Scientist: The target is a putative Se/S carrier protein-like domain-containing protein from Carboxydocella, possibly just one domain of it: MIRELIKLKNFCCLVFSSAQQALAAEHIVDTRALPALIIPTPRIITASCGLSLKCRLEDEATVTAVLRAEGIEPEACYICTEGQLPVLKWKGT

The starting binder is a nanobody: DVQLVESGGGVVQPGGSLRLSCVASGYIDDINLMGWYRQAPGKEREKVAHIFYFGFTYYADSAKGRFTISRDESKNTVYLQMNSLRPEDTAAYYCRARTLRGFKSYWGQGTLVTVSS

The predicted pose of the binder on its target:
């Protein structure tokens, strides 16, 4: 079974300011075949919305660049590592 | 590969109901969403409803309140319950699955829904 993104131990989590923004971002991910997965926002992350995008660390810059080009600014990006507290990578403006 | 087989289309009067089914088979263990799209003659294919692997559902504005997507994991089947059908719902309805492996989409061959008096 190739379930690499679901089982990924280290990943970036893009959080959004609303469910509408998160779903708009998911639409872009789907349409552009970007390497990201919509997930429930991890409970340990305080965020405005319960939907987030999960992607590999190496893919985050590309995913974010495409979202920004489409007019979507994620609220923040966290680095999530199994067994550790999430680390803020950047906060959106 | 994933194979999708739709069923349940037909001819119905305005205000009627239909239930579409989509059975998934093959390499299905990494499907992260399934959903329904439709294409009316001369129009672009449009999203109708999605169901994600964790159970969250999405509906297009044209479907909200009238259509319900659901899943039976024991049968690898996704349903679209369509109520209060209108002539503008007339289209070919396509089932889609998106997999995590390569972020690929698979499509069924479609089932025709005709709403006419």
């Amino acid at each position: 079974m190739i379930r690499e993104l679901i089982k990924l131990k280290n990943f970036c989590c893009l959080v959004f300011s609303s469910a509408q923004q998160a779903l708009a971002a998911e639409h872009i991910v789907d349409t552009r075949a970007l390497p990201a997965l919509i997930i429930p926002t991890p409970r340990i992350i305080t965020a405005s919305c319960g939907l987030s995008l999960k992607c590999r660390l190496e893919d985050e810059a590309t995913v974010t660049a495409v979202l920004r080009a489409e007019g979507i600014e994620p609220e923040a990006c966290y680095i999530c590592t199994e067994g550790q507290l999430p680390v803020l990578k950047w906060k959106g403006t | 590969d994933v194979q999708l087989v739709e069923s349940g289309g037909g001819v119905v009067q305005p205000g009627g109901s239909l239930r579409l089914s989509c059975v998934a088979s093959g390499y299905i263990d990494d499907i992260n969403l399934m959903g329904w799209y439709r294409q009316a003659p001369g129009k672009e294919r449009e999203k109708v409803a999605h169901i994600f692997y964790f159970g969250f559902t999405y509906y297009a504005d044209s479907a909200k309140g009238r259509f319900t997507i659901s899943r039976d994991e024991s049968k690898n089947t996704v349903y679209l319950q369509m109520n209060s059908l209108r002539p503008e719902d007339t289209a070919a309805y396509y089932c889609r699955a998106r997999t995590l492996r390569g972020f690929k989409s698979y499509w069924g061959q479609g089932t025709l829904v005709t709403v006419s008096s």

Numbering runs sequentially along each chain, with no antibody scheme. What is the site like?

Colleague: The target offers a hydrophobic stretch, L37, I38, I39 and P40, along with strand residue L51. A helix presents L23 and the acidic E26 and D30, while I2, L5 and I6 lie near the N-terminus. The nanobody brings aromatic side chains from CDR2, and arginines and hydrophobic residues from CDR3. All structures and binding changes here are computed predictions, not observations.

Scientist: Each design is compared with the best so far, the template. What does D30Q in the binder's CDR1 do?

Colleague: Predicted affinity is essentially unchanged. The aspartate only grazes target I2 and R3. Glutamine rests against R3, and binder F103 picks up target A33, but these contacts apparently add little. The template stays.

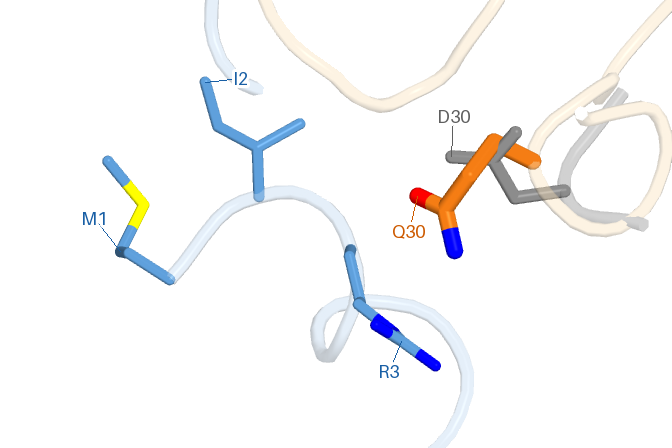
D30Q is shown with target M1, I2 and R3, with the old side chain gray, the new one orange and target residues blue. Throughout, dashed lines are the polar contacts of just the one model drawn; some don't hold up in repeat predictions, and the text doesn't count them.

Scientist: What about Y27W/F54L, in CDR1 and CDR2?

Colleague: That gives a large predicted loss, with no reliable bound arrangement. Binder Y27 has no lasting target contact, whereas F54 lies against target I38, I39, P40 and L51. Disturbing that hydrophobic contact is a plausible cause, though the two replacements aren't separated.

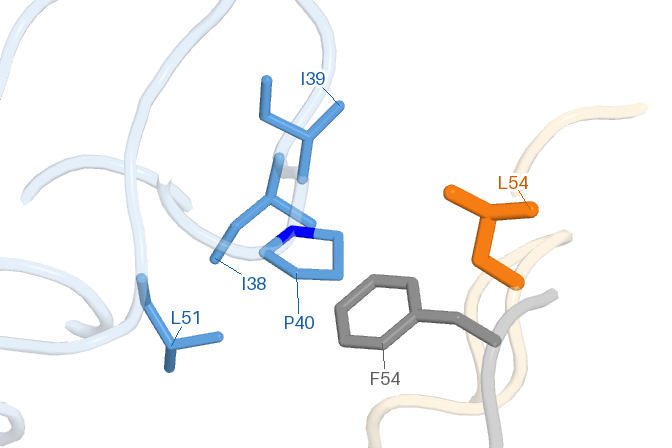
F54L is shown with target I38, I39, P40 and L51.

Scientist: And D29E/F52P/R96V/R101I, across all three loops?

Colleague: The predicted effect is strongly negative, and the binder's placement becomes uncertain. Binder D29 only brushes target R3, but the design also removes F52's ring from target E26 and I38, R96's salt bridge to target D30, and the arginine touching target I2. Any of these could matter.

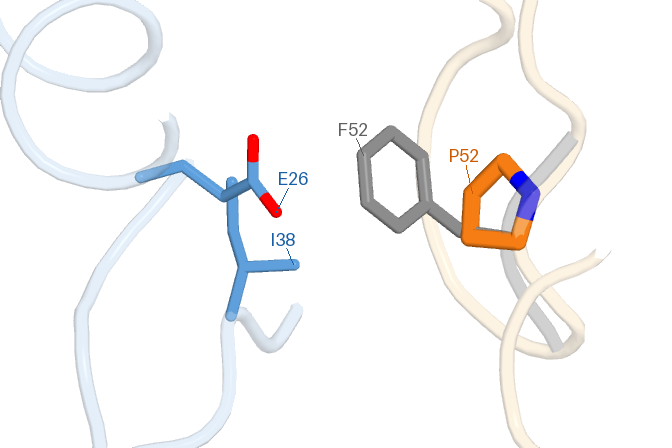
F52P is shown with target E26 and I38, with the variant laid onto the earlier design's pose.

Scientist: How does Y27P/N32L/F54P/F56M fare?

Colleague: It is a much poorer predicted binder, without a dependable docking position. In the template, binder N32 meets target L37, while F54 and F56 cover the surface around target L51. Both rings go, and two prolines restrict the backbone, so lost contact and altered loop shape are both possible causes.

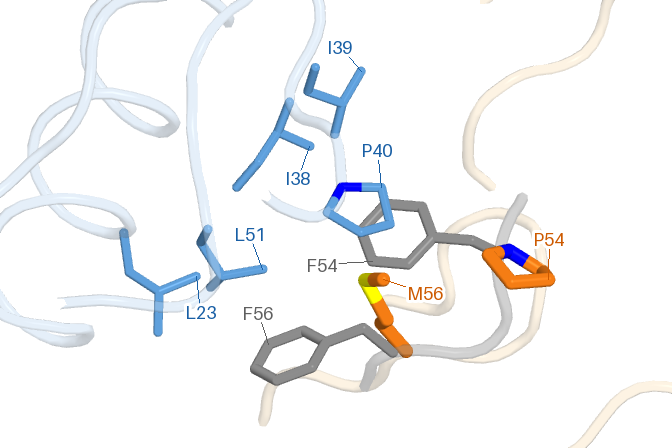
F56M and F54P are shown with target L23, I38, I39, P40 and L51, with the variant laid onto the earlier design's pose.

Scientist: What happens with L33I in CDR1?

Colleague: Predicted affinity decreases sharply, and no clear binding mode remains. Binder L33 hardly reaches target E26, so the contacts don't explain this. Isoleucine branches closer to the backbone, which might disturb the neighboring loops.

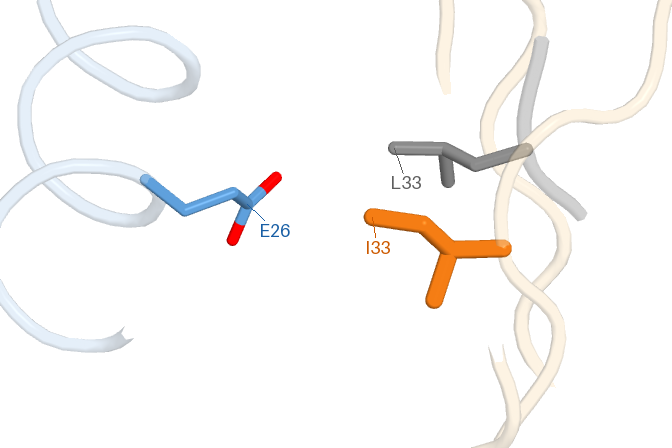
L33I is shown with target E26.

Scientist: And Y27F/F54I?

Colleague: The pair is predicted to weaken binding greatly, leaving the complex poorly defined. Binder position 27 loses a hydroxyl that makes no lasting target contact, and position 54 loses its ring against target I38 through P40 and L51. Neither can be blamed individually.

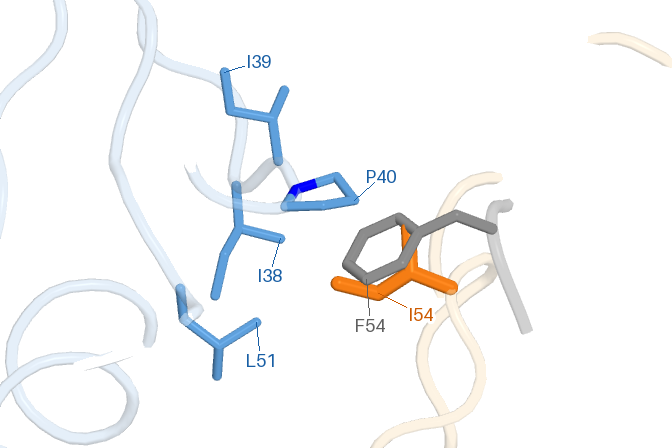
F54I is shown with target I38, I39, P40 and L51.

Scientist: What does N32D do in CDR1?

Colleague: The predicted effect is neutral. Aspartate is about the size of asparagine and touches target L37 just as it does. A charge has little to offer a leucine, and the template is unchanged.

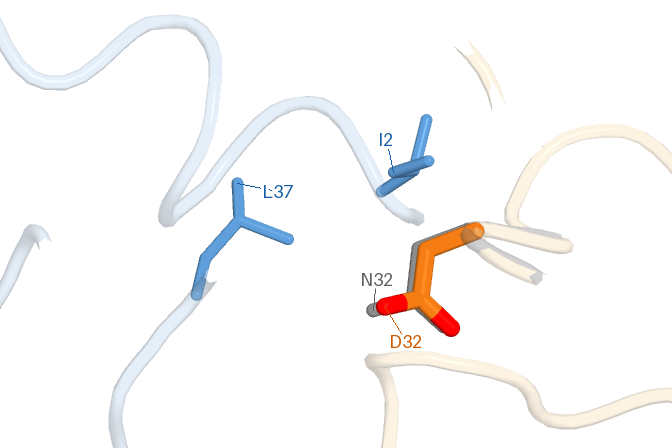
N32D is shown with target I2 and L37.

Scientist: How about F52Y/R96G, in CDR2 and CDR3?

Colleague: There is a large predicted loss, and the binder finds no convincing position. Tyrosine adds a hydroxyl to the ring beside target E26 and I38, while glycine removes the salt bridge to target D30. Crowding, lost charge pairing or both could be responsible.

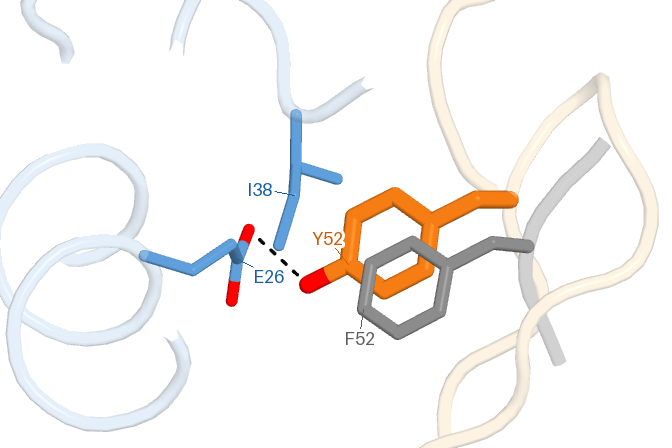
F52Y is shown with target E26 and I38.

Scientist: And D29F in CDR1?

Colleague: Predicted binding stays about level. The aspartate just skims target R3, and phenylalanine finds no stable partner. A hydrophobic ring presumably needs a surface to cover. The starting design remains the template.

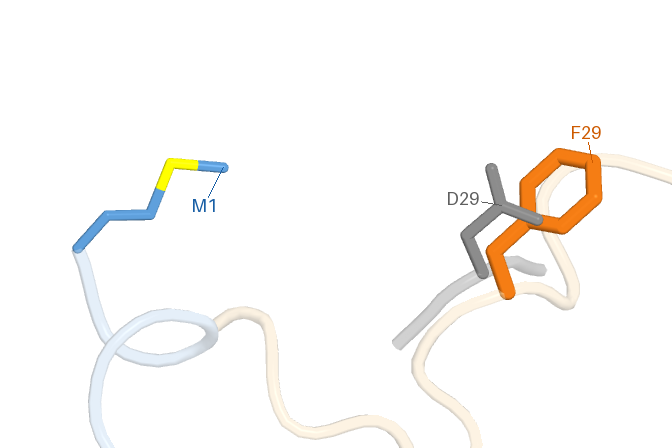
D29F is shown with target M1.

Scientist: What about L100F in CDR3?

Colleague: It is predicted to strengthen binding. Phenylalanine keeps leucine's partners, target I6 and L37, and its broader face probably covers them better. Binder F52 also gains contact with target L23, and binder Y53 with target I6. This becomes the template.

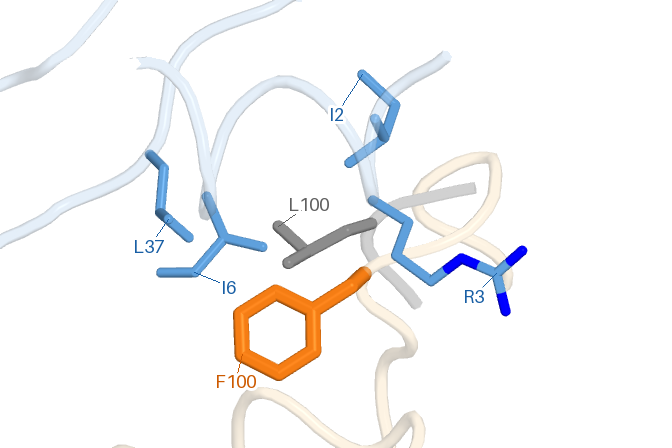
L100F is shown with target I2, R3, I6 and L37.

Scientist: What does F54L do on this template?

Colleague: Predicted affinity decreases steeply, with no trustworthy bound structure. This time the replacement is isolated. Leucine is still hydrophobic, but here it apparently cannot reproduce the ring's fit against target I38, I39, P40 and L51. F54 stays.

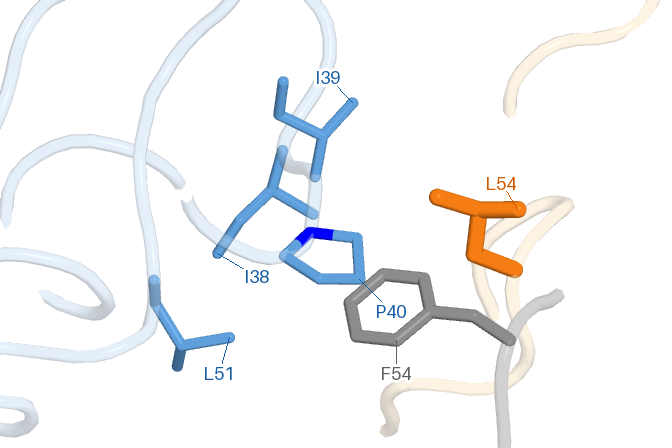
F54L is shown with target I38, I39, P40 and L51.

Scientist: And H50K/Y58N, both in CDR2?

Colleague: The predicted effect is positive. Histidine scarcely meets target D30, whereas the longer, positively charged lysine forms salt bridges with both target E26 and D30. Asparagine settles against target L23, which tyrosine only grazed, and binder F103 gains target L37.

Some contacts go: binder K47's hydrogen bond to target H27, F52's contact with target L23, and R98's salt bridge to target E26. Charge pairing is an appealing explanation for the net benefit, but the credit belongs to the pair, and both enter the template.

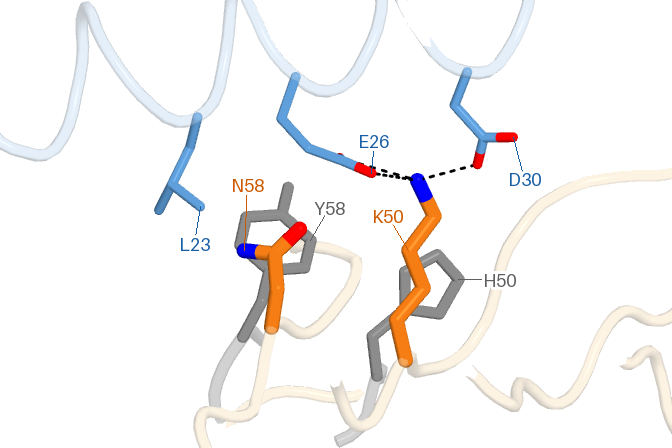
H50K and Y58N are shown with target L23, E26 and D30.

Scientist: How does Y53F/R96Y/R98K/F100L turn out?

Colleague: It is a far poorer predicted binder, with no settled orientation. It replaces both arginines that pair with target D30, including R98, which also hydrogen-bonds to the backbone of target L34. Lysine keeps the charge but has different geometry. Binder Y53 loses its hydroxyl near target I6, and the helpful F100 is reversed. The individual costs are unknown.

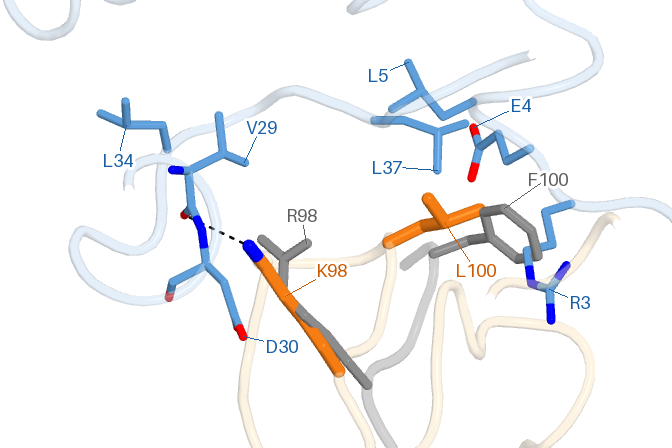
R98K and F100L are shown with target R3, E4, L5, V29, D30, L34 and L37.

Scientist: What about L33F in CDR1?

Colleague: That brings a predicted gain. Leucine is at the limit of contact with target E26 and D30, while phenylalanine lies against that aspartate. The ring may fill spare room beside the salt bridges. Given the isoleucine result, shape seems to matter more than hydrophobicity alone. F33 joins the template.

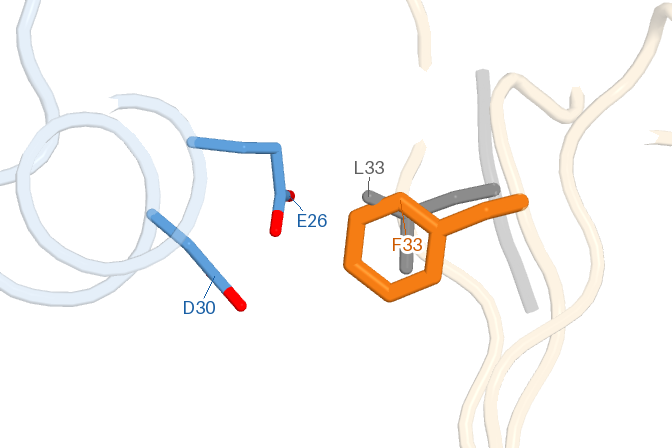
L33F is shown with target E26 and D30.

Scientist: And N32Y/F56L/G102Y/K104R, spread over the three loops?

Colleague: Predicted affinity increases. Binder N32 only brushes target L37 in this template. Tyrosine lies against target L37 and I38 and hydrogen-bonds to the I38 backbone, suiting a hydrophobic strand with an available polar edge.

Binder L56 keeps target L51 but gives up L23. In CDR3, Y102 just grazes target I2, where glycine had no lasting contact, and position 104 still has no regular partner. Y32 looks the likeliest contributor, but it isn't isolated. All four carry forward.

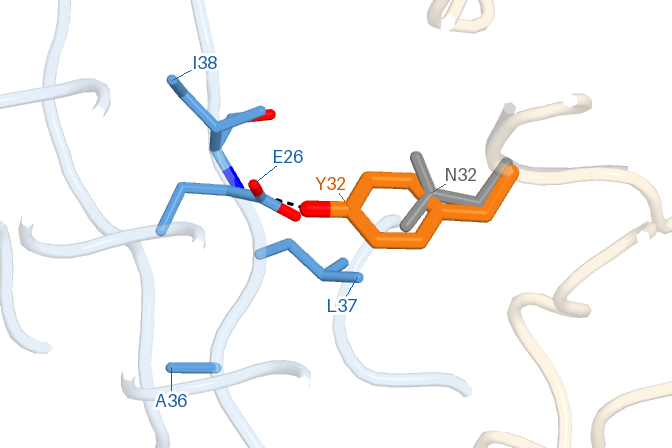
N32Y is shown with target E26, A36, L37 and I38.

Scientist: What does F54I do here?

Colleague: There is no appreciable predicted change. Isoleucine keeps only target P40 of the ring's partners, while binder L56 picks up target L23. That contact and the earlier improvements may compensate. The ring is therefore not indispensable in this background, although the template keeps it.

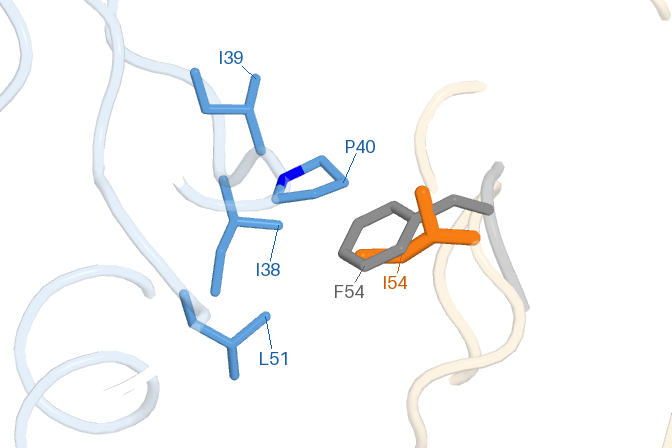
F54I is shown with target I38, I39, P40 and L51.

Scientist: Which design is best overall?

Colleague: The one carrying N32Y/L33F/H50K/F56L/Y58N/L100F/G102Y/K104R. It is a much better predicted binder than the start, with a confidently modelled interface: DVQLVESGGGVVQPGGSLRLSCVASGYIDDIYFMGWYRQAPGKEREKVAKIFYFGLTNYADSAKGRFTISRDESKNTVYLQMNSLRPEDTAAYYCRARTFRYFRSYWGQGTLVTVSS

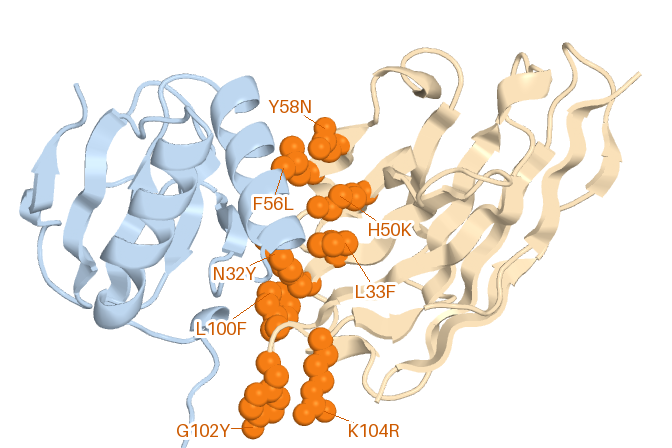
The whole final complex is shown with the target pale blue, the binder pale orange and side chains that differ from the start as orange spheres.

Scientist: So what does this target want from a binder?

Colleague: The predictions favor positive charge facing its acidic helix. Binder K50 pairs with target E26 and D30, and R96 and R98 also pair with that aspartate, with the F33 ring alongside. Binder R101 pairs with target E4, although the binder's own D30 sits near that like charge.

They also favor aromatic coverage of the hydrophobic surface. Binder F100 and F103 cover target L37 and the N-terminal helix, F52 meets target I38, and F54 spans target I38 through P40 and L51. Binder Y32 and Y53 add hydrogen bonds to the target's I38 backbone. Smaller side chains suffice at binder positions 56 and 58, against target L51 and L23.

The predictions argue against isoleucine at binder position 33, leucine at 54, and combinations that remove R96 or put prolines in CDR2. Isoleucine at 54 is tolerated in the final background but brings no predicted gain, and neither do the single replacements at the peripheral binder positions 29 and 30.